# Reshaping a minibinder against a bacterial monooxygenase family protein

The surface that the binder covered was mostly helical, with alanines, prolines and a few polar side chains exposed along it and glutamates nearby. It belonged to an antibiotic biosynthesis monooxygenase family protein from Micrococcales. All structures and binding effects described here were computed, and none was measured in a laboratory.

Target sequence: MSVLEVAQLTIRDGNQSAFEADFANAHRYVQEAEGHLSSELRKSTDTDTNYVFLVEWQRLEDHIEVFAASPEFAAFQSVIGPHLAGEPSVEHYEKI

Starting binder, 81 residues: DEAALVLRDFRYFYRNEDALPSSISRRQFRRYFRNAVEQLMRAERRGDPRRIRRVYEAFRVFLEGLRRNGRDGRFPWLRRD

Co-folded model of the target and the binder:
Amino acid sequence: MSVLEVAQLTIRDGNQSAFEADFANAHRYVQEAEGHLSSELRKSTDTDTNYVFLVEWQRLEDHIEVFAASPEFAAFQSVIGPHLAGEPSVEHYEKI
Amino acid sequence: DEAALVLRDFRYFYRNEDALPSSISRRQFRRYFRNAVEQLMRAERRGDPRRIRRVYEAFRVFLEGLRRNGRDGRFPWLRRD
């Protein structure tokens, strides 16, 4: 059963443009992951520092076990991480 | 060539725990390295040189991030797992 990862990100105030540029360069690390089906980053219209990263995975384990331990995740994290104000809030959803 | 650079940077951070960003422990750093080696071994067994190159590139980017952030930055979510 495919799942939707919803990662809510808060960006350090003033870092939004740099974050968006770095994300564009690092997005491929998520896209290359085994089990990745689709993904996109969206910016909040309500709070200028808030973003949501939406990733559809073939299986929950592809995200939380395989990708989480991968060199691609380490790379992705190292590029976008400096821009975050705190830990992302992450939940997974399946179709009903 | 790329393997030599990756090993050089790994040895540097392995020997210099204080150079790691405060958001990543030595144990977590070693875990990422071990997982990259495992991925390289799997790709070699499958005869997949594109995968081998991509793993080296990803780990190289990670190590460059550690150098940059070990001097002046932090990753809040890279705390001890």

At the start, the binder's second helix formed hydrogen bonds from Tyr32 to target Gln77 and from Asn35 to the backbone of target Ala69. Its third helix ran along the target from Pro71 to Pro82, and binder Phe75 and Trp77 added contacts from a loop. Each round tested one replacement against the reference, meaning the best design so far.

Round 1. F62L put leucine in place of Phe62, a third-helix residue that rested on target Ala74. For the binder carrying F62L, predicted association with the target was disfavored relative to the reference. No reliable bound arrangement emerged, so the loss of the ring's broad packing surface was only a possible cause. Phe62 stayed.

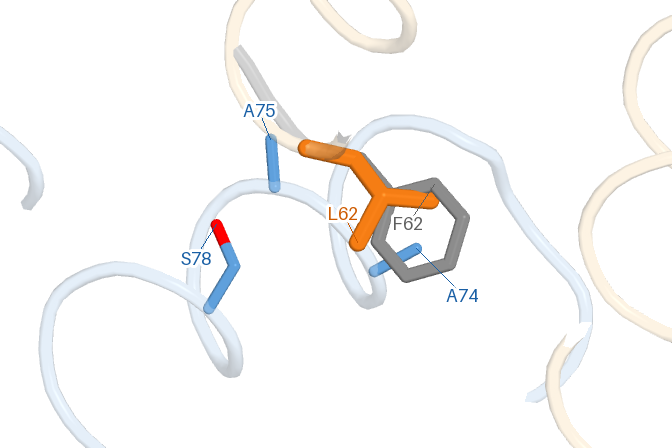
F62L near target Ala74, Ala75 and Ser78, with the old side chain in gray, the new one in orange and target residues in blue. In every panel, a dashed line is a polar contact in that particular model; the discussion ignores those that don't recur across predictions.

Round 2. E57F replaced Glu57 of the third helix, which only grazed target Tyr29. All told, the E57F variant was predicted to bind the target far more weakly, and it was dropped. The binder could not be placed with confidence. Trading a charged side chain for a bulky hydrophobic one may have upset the rim of the interface.

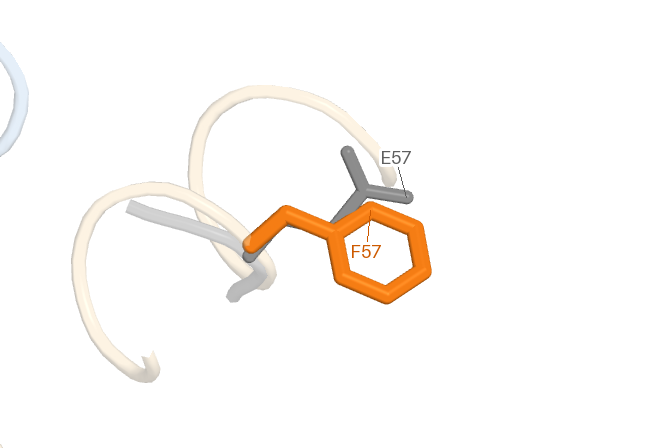
E57F, with no target residue close enough to be drawn.

Round 3. V55I added a carbon to Val55, which lay against target Pro71 from the third helix. Per the model, V55I probably left recognition of the target intact. Isoleucine met the same proline, suggesting that either branched hydrophobic residue could supply this contact. The reference kept valine.

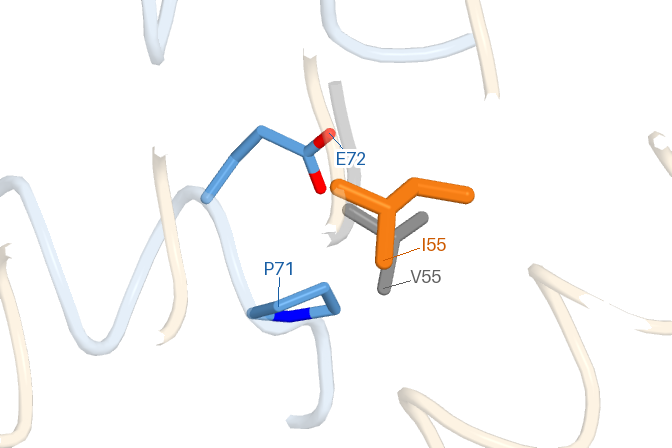
V55I beside target Pro71 and Glu72.

Round 4. R51Y replaced Arg51, a third-helix residue that formed a salt bridge with target Glu72. Bearing the R51Y replacement, the binder was expected to bind the target much less strongly. Its position on the target became uncertain. Tyrosine has no positive charge to offer a glutamate, so the lost pairing was a plausible cause. Arg51 was retained.

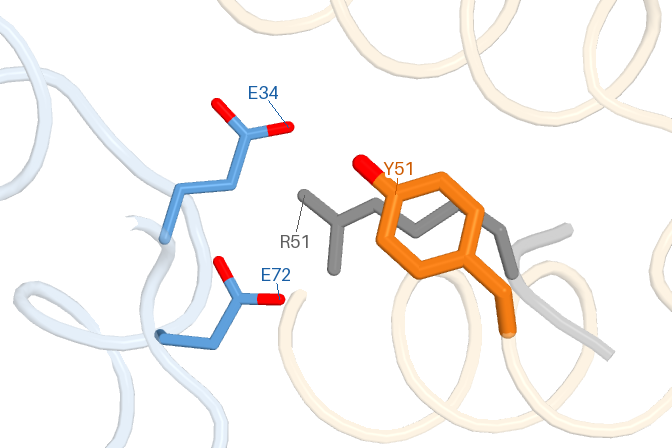
R51Y with target Glu34 and Glu72.

Round 5. G70A added a methyl group at Gly70, a binder loop residue with no lasting target contact. Predicted binding improved with G70A, and this variant became the reference. Ala70 made no lasting contact either, but the binder shifted on the target. Binder Ser23 now met target Gly81, and binder Phe62 gained packing and a backbone hydrogen bond with target Ser78. Meanwhile, binder Phe75 left target Ser78 and Pro82, and binder Trp77 left target Gln77. Alanine permits fewer backbone shapes than glycine, so it may have acted indirectly by restraining the loop.

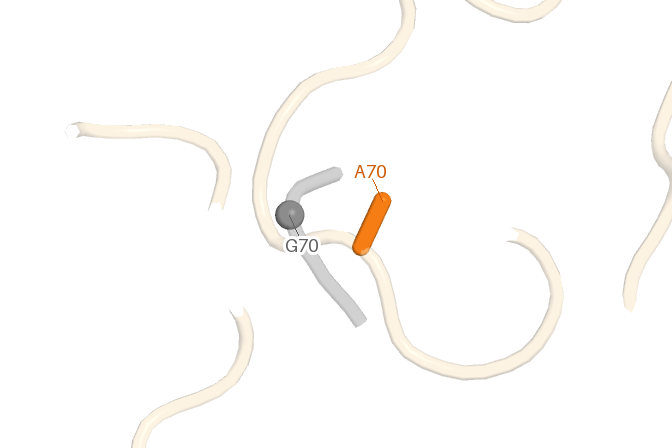
G70A, with no target residue within drawing range.

Round 6. S23F replaced Ser23, a binder loop residue that had a backbone hydrogen bond with target Gln77 and lay against target Gly81 and Pro82. Under the S23F variant, the modelled interaction with the target was favored, making it the new reference. Phe23 kept those contacts and also packed against target Gln77 and Ser78. Its ring probably suited the open surface around the target's glycine, which has no side chain. The gain came although binder Ala58 lost touch with target Tyr29 and Glu72, and binder Phe62 lost its hydrogen bond with target Ser78.

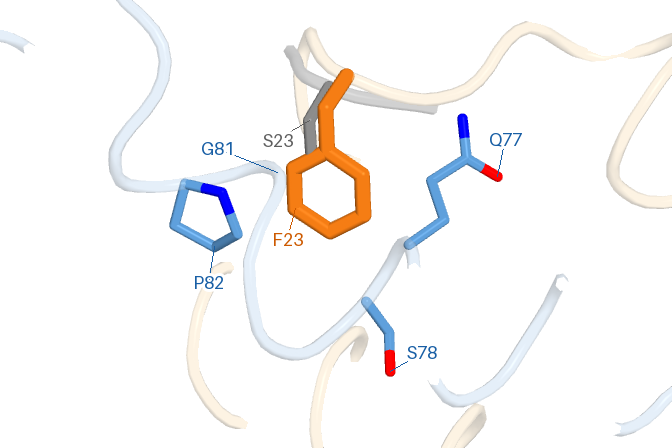
S23F with target Gln77, Ser78, Gly81 and Pro82.

Round 7. V61K put lysine in place of Val61, which touched target Tyr29 and Ala75 from the third helix. For the binder carrying V61K, computed association was on par with the reference, which stayed unchanged. Lysine preserved both contacts and reached target Val79. The hydrocarbon part of its side chain apparently stood in for valine, but the longer reach brought no clear benefit.

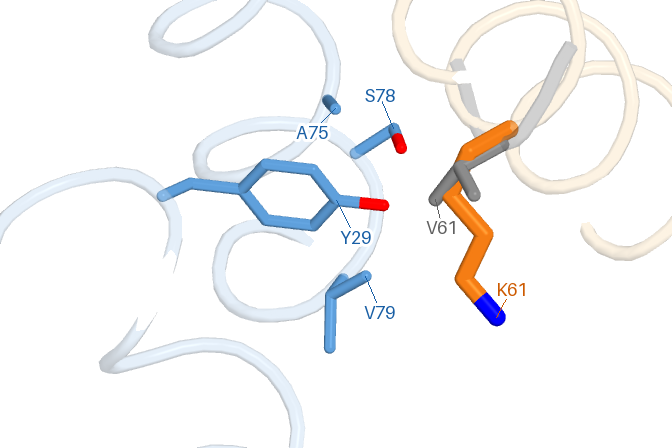
V61K among target Tyr29, Ala75, Ser78 and Val79.

Round 8. N69Q lengthened Asn69, a third-helix residue that sat against target Pro82. All told, the N69Q variant bound the target more weakly in the prediction and was set aside. Glutamine still touched the proline, so the contacts did not explain the decline. A longer, more flexible amide may have fitted the end of the helix less well.

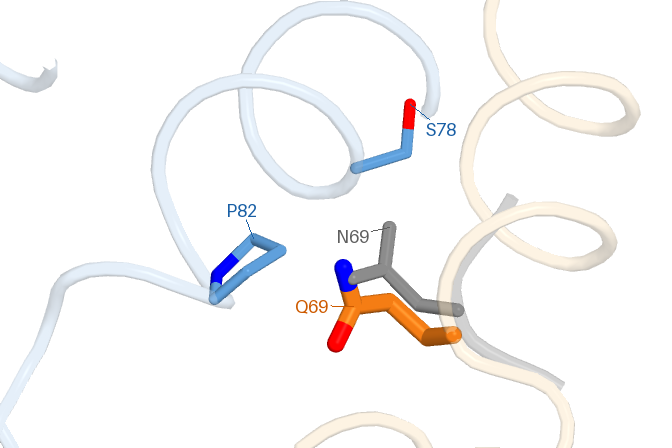
N69Q near target Ser78 and Pro82.

Round 9. F62L was tried on the reference that now held G70A and S23F, where binder Phe62 still rested on target Ala74. Per the model, F62L probably impaired recognition of the target. This time a bound structure could be read, and leucine touched the same alanine. Reaching that residue was evidently not enough, and the flat shape of the ring may have mattered. Phe62 remained.

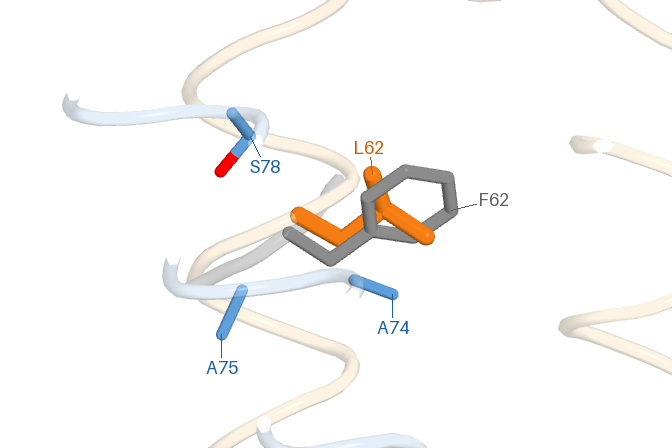
F62L with target Ala74, Ala75 and Ser78.

Round 10. F62W exchanged the same phenylalanine, packed against target Ala74, for a larger aromatic residue. Bearing F62W, the binder was predicted to bind far less strongly, and the replacement was discarded. Tryptophan kept the alanine contact, but binder Phe23 and Tyr32 both lost their hydrogen bonds with target Gln77. The extra bulk probably displaced neighboring parts of the interface. Together with leucine, this pointed to a site selective for size and shape.

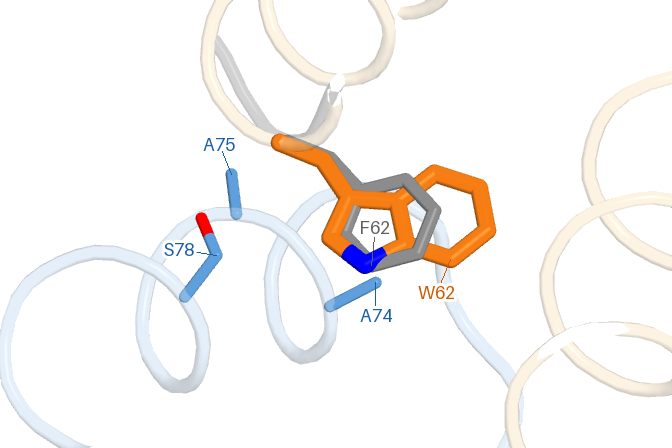
F62W with target Ala74, Ala75 and Ser78.

Round 11. A36P replaced Ala36 of the second helix, which by now only brushed target Pro71. With A36P, predicted binding worsened greatly, so alanine stayed. There was no dependable bound structure to inspect. Proline lacks the backbone hydrogen needed for helical hydrogen bonding, and it may have distorted the helix that carried binder Tyr32 and Asn35.

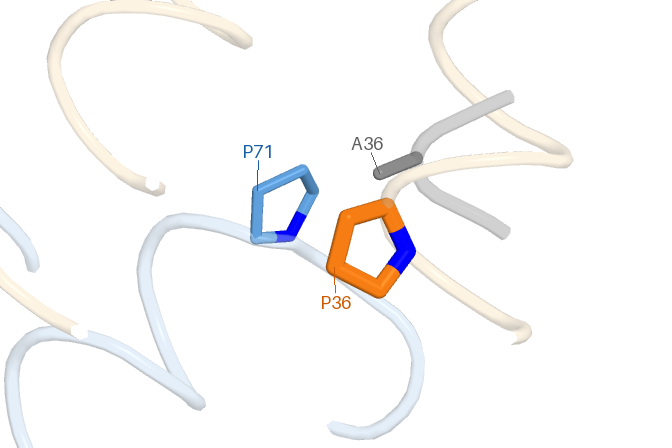
A36P beside target Pro71.

Round 12. R74A trimmed Arg74, a binder loop residue without a persistent target contact. Under the R74A variant, interaction with the target was expected to be essentially unaffected. Alanine also stayed clear of the target, suggesting that the charge here contributed little to the interface. The replacement was not carried forward.

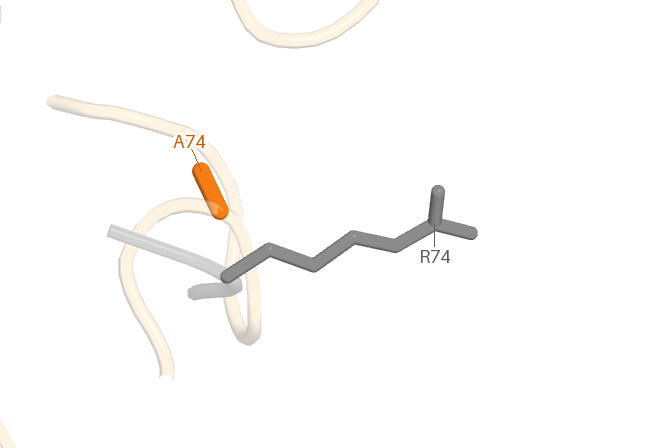
R74A, with no target residue near enough to appear.

Round 13. R31H replaced Arg31 of the second helix, which lightly touched target Ala69. For the binder carrying R31H, modelled association was about level with the reference. Histidine settled against that alanine, and binder Ala58 regained contact with target Tyr29. These additions were apparently too small to matter or were offset elsewhere, and Arg31 was kept.

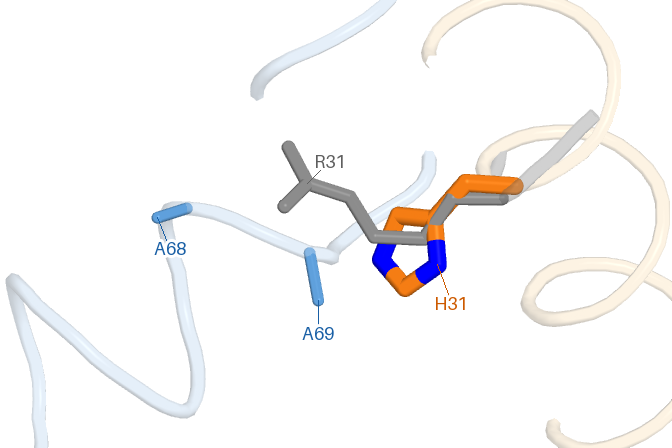
R31H near target Ala68 and Ala69.

Round 14. F23N put asparagine in place of binder Phe23, which covered target Gln77, Ser78, Gly81 and Pro82 and had a backbone hydrogen bond with that glutamine. All told, the F23N variant was computed to bind more weakly. Asparagine only skimmed target Gln77, Gly81 and Pro82, and the hydrogen bond disappeared, although binder Phe62 gained contact with target Ser78. With both serine and asparagine trailing phenylalanine, this patch seemed to prefer a broad nonpolar partner. Phe23 stayed.

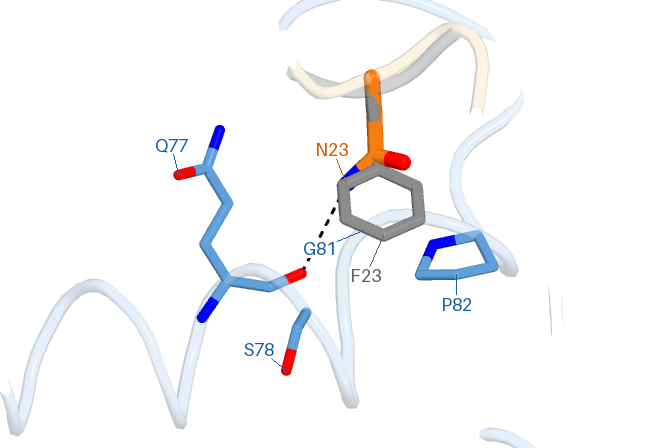
F23N with target Gln77, Ser78, Gly81 and Pro82.

Round 15. A58S added a hydroxyl to Ala58, a third-helix residue lying against target Pro71. Per the model, A58S probably left recognition of the target as it was. Serine held the same contact, which suggested that either small side chain fitted there. The reference retained alanine.

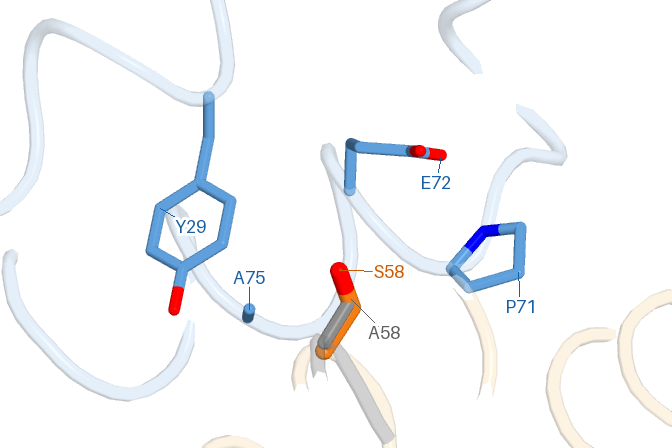
A58S among target Tyr29, Pro71, Glu72 and Ala75.

Round 16. E38R reversed the charge at Glu38, a second-helix residue that did not consistently touch the target. Bearing E38R, the binder was predicted to bind with about the same strength, and the replacement was not adopted. Arginine found no stable partner either. Added positive charge seemed of little use without an acidic target residue to pair with.

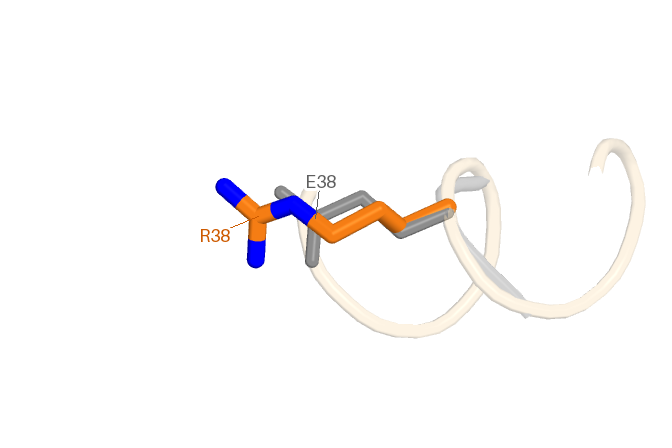
E38R, with no target residue close enough to be shown.

Round 17. G65N gave a side chain to Gly65, which made only glancing contact with target Ser78 from the third helix. Computed binding improved with G65N, and the variant became the reference. Asparagine packed against that serine and formed a hydrogen bond with it. Binder Phe59 also gained contact with target Pro71, as did binder Phe62 with target Ser78. The amide probably bridged a gap to a polar partner and helped seat the rest of the helix.

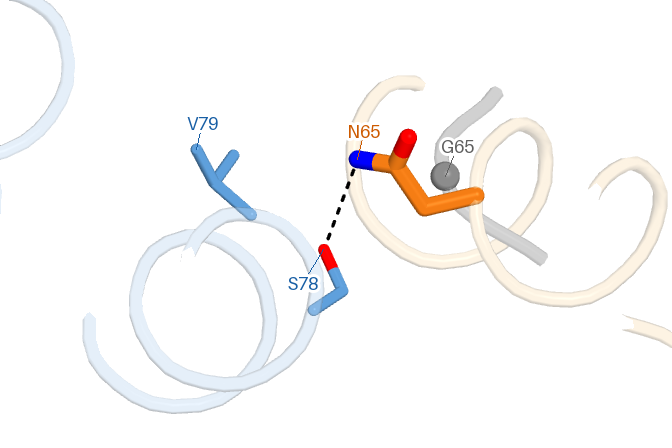
G65N beside target Ser78 and Val79.

Round 18. N69H put histidine in place of binder Asn69, which still lay against target Pro82. Under the N69H variant, the predicted interaction was disfavored, so asparagine remained. Histidine kept the proline contact, and binder Gln39 reached target Pro71. However, binder Phe23, Phe59 and Phe62 lost their packing against target Gln77, Pro71 and Ser78, respectively. Like glutamine, histidine is larger than asparagine, and here its bulk may have nudged the binder out of its close fit.

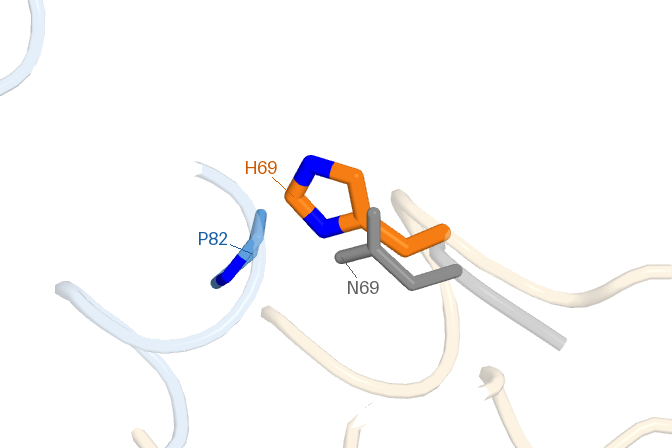
N69H beside target Pro82.

Round 19. F62L was tested with Asn65 in place, when binder Phe62 touched both target Ala74 and Ser78. For the binder carrying F62L, computed association was disfavored relative to the reference. Leucine retained the alanine contact but not the serine one, while binder Gln39 gained contact with target Pro71. The smaller side chain probably could not cover the same surface as the ring, and Phe62 was kept.

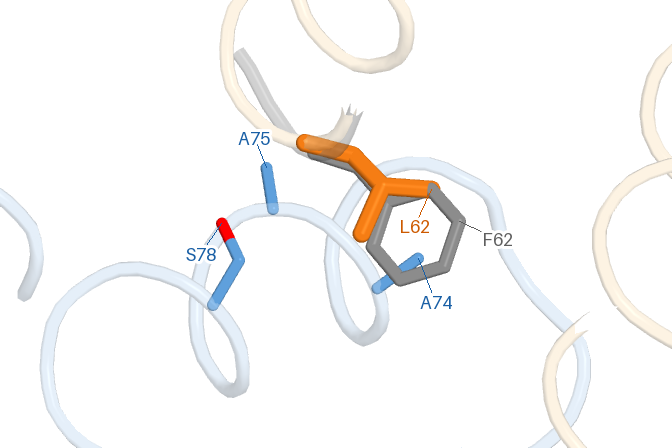
F62L alongside target Ala74, Ala75 and Ser78.

The best design overall carried S23F, G65N and G70A. It was predicted to bind far better than the starting design, and its interface was modelled with confidence.

Final binder: DEAALVLRDFRYFYRNEDALPSFISRRQFRRYFRNAVEQLMRAERRGDPRRIRRVYEAFRVFLENLRRNARDGRFPWLRRD

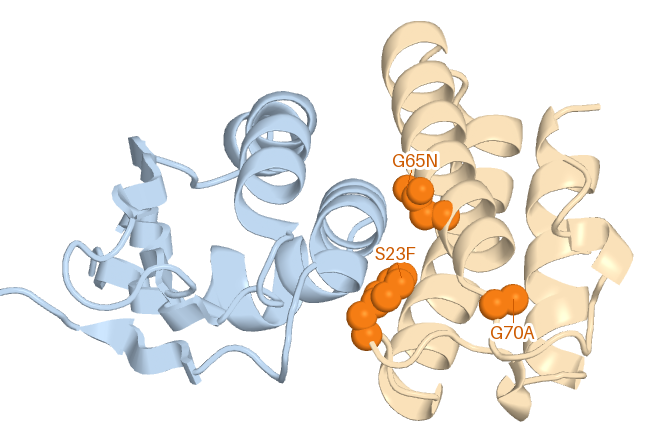
The whole final complex, with the target in pale blue, the binder in pale orange and the side chains changed by S23F, G65N and G70A as orange spheres.

The predictions favored a binder that covered the target's small helical residues with nonpolar side chains and met its polar ones with hydrogen bonds. Phenylalanine was preferred at binder position 23, over target Gln77, Ser78, Gly81 and Pro82, and at position 62, over target Ala74 and Ser78. Asparagine was preferred at binder position 65, where it bonded to target Ser78, and at position 69, beside target Pro82. Alanine at binder loop position 70 helped without a lasting contact of its own.

In the final model, binder Val55, Ala58 and Phe59 gathered around target Pro71, and binder Val61 lay on target Ala75. Isoleucine at 55, serine at 58 and lysine at 61 were each tolerated without gain. From the second helix, Gln28, Arg31 and Asn35 formed hydrogen bonds to the target backbone and Tyr32 to target Gln77, although of these only Arg31 was ever varied.

The predictions argued against a small polar residue at binder position 23, leucine or tryptophan at 62, and the larger glutamine or histidine at 69. They also strongly disfavored proline at 36, phenylalanine at 57 and tyrosine at 51. Arg51 therefore appeared worth keeping, even though its starting salt bridge with target Glu72 was not among the final contacts.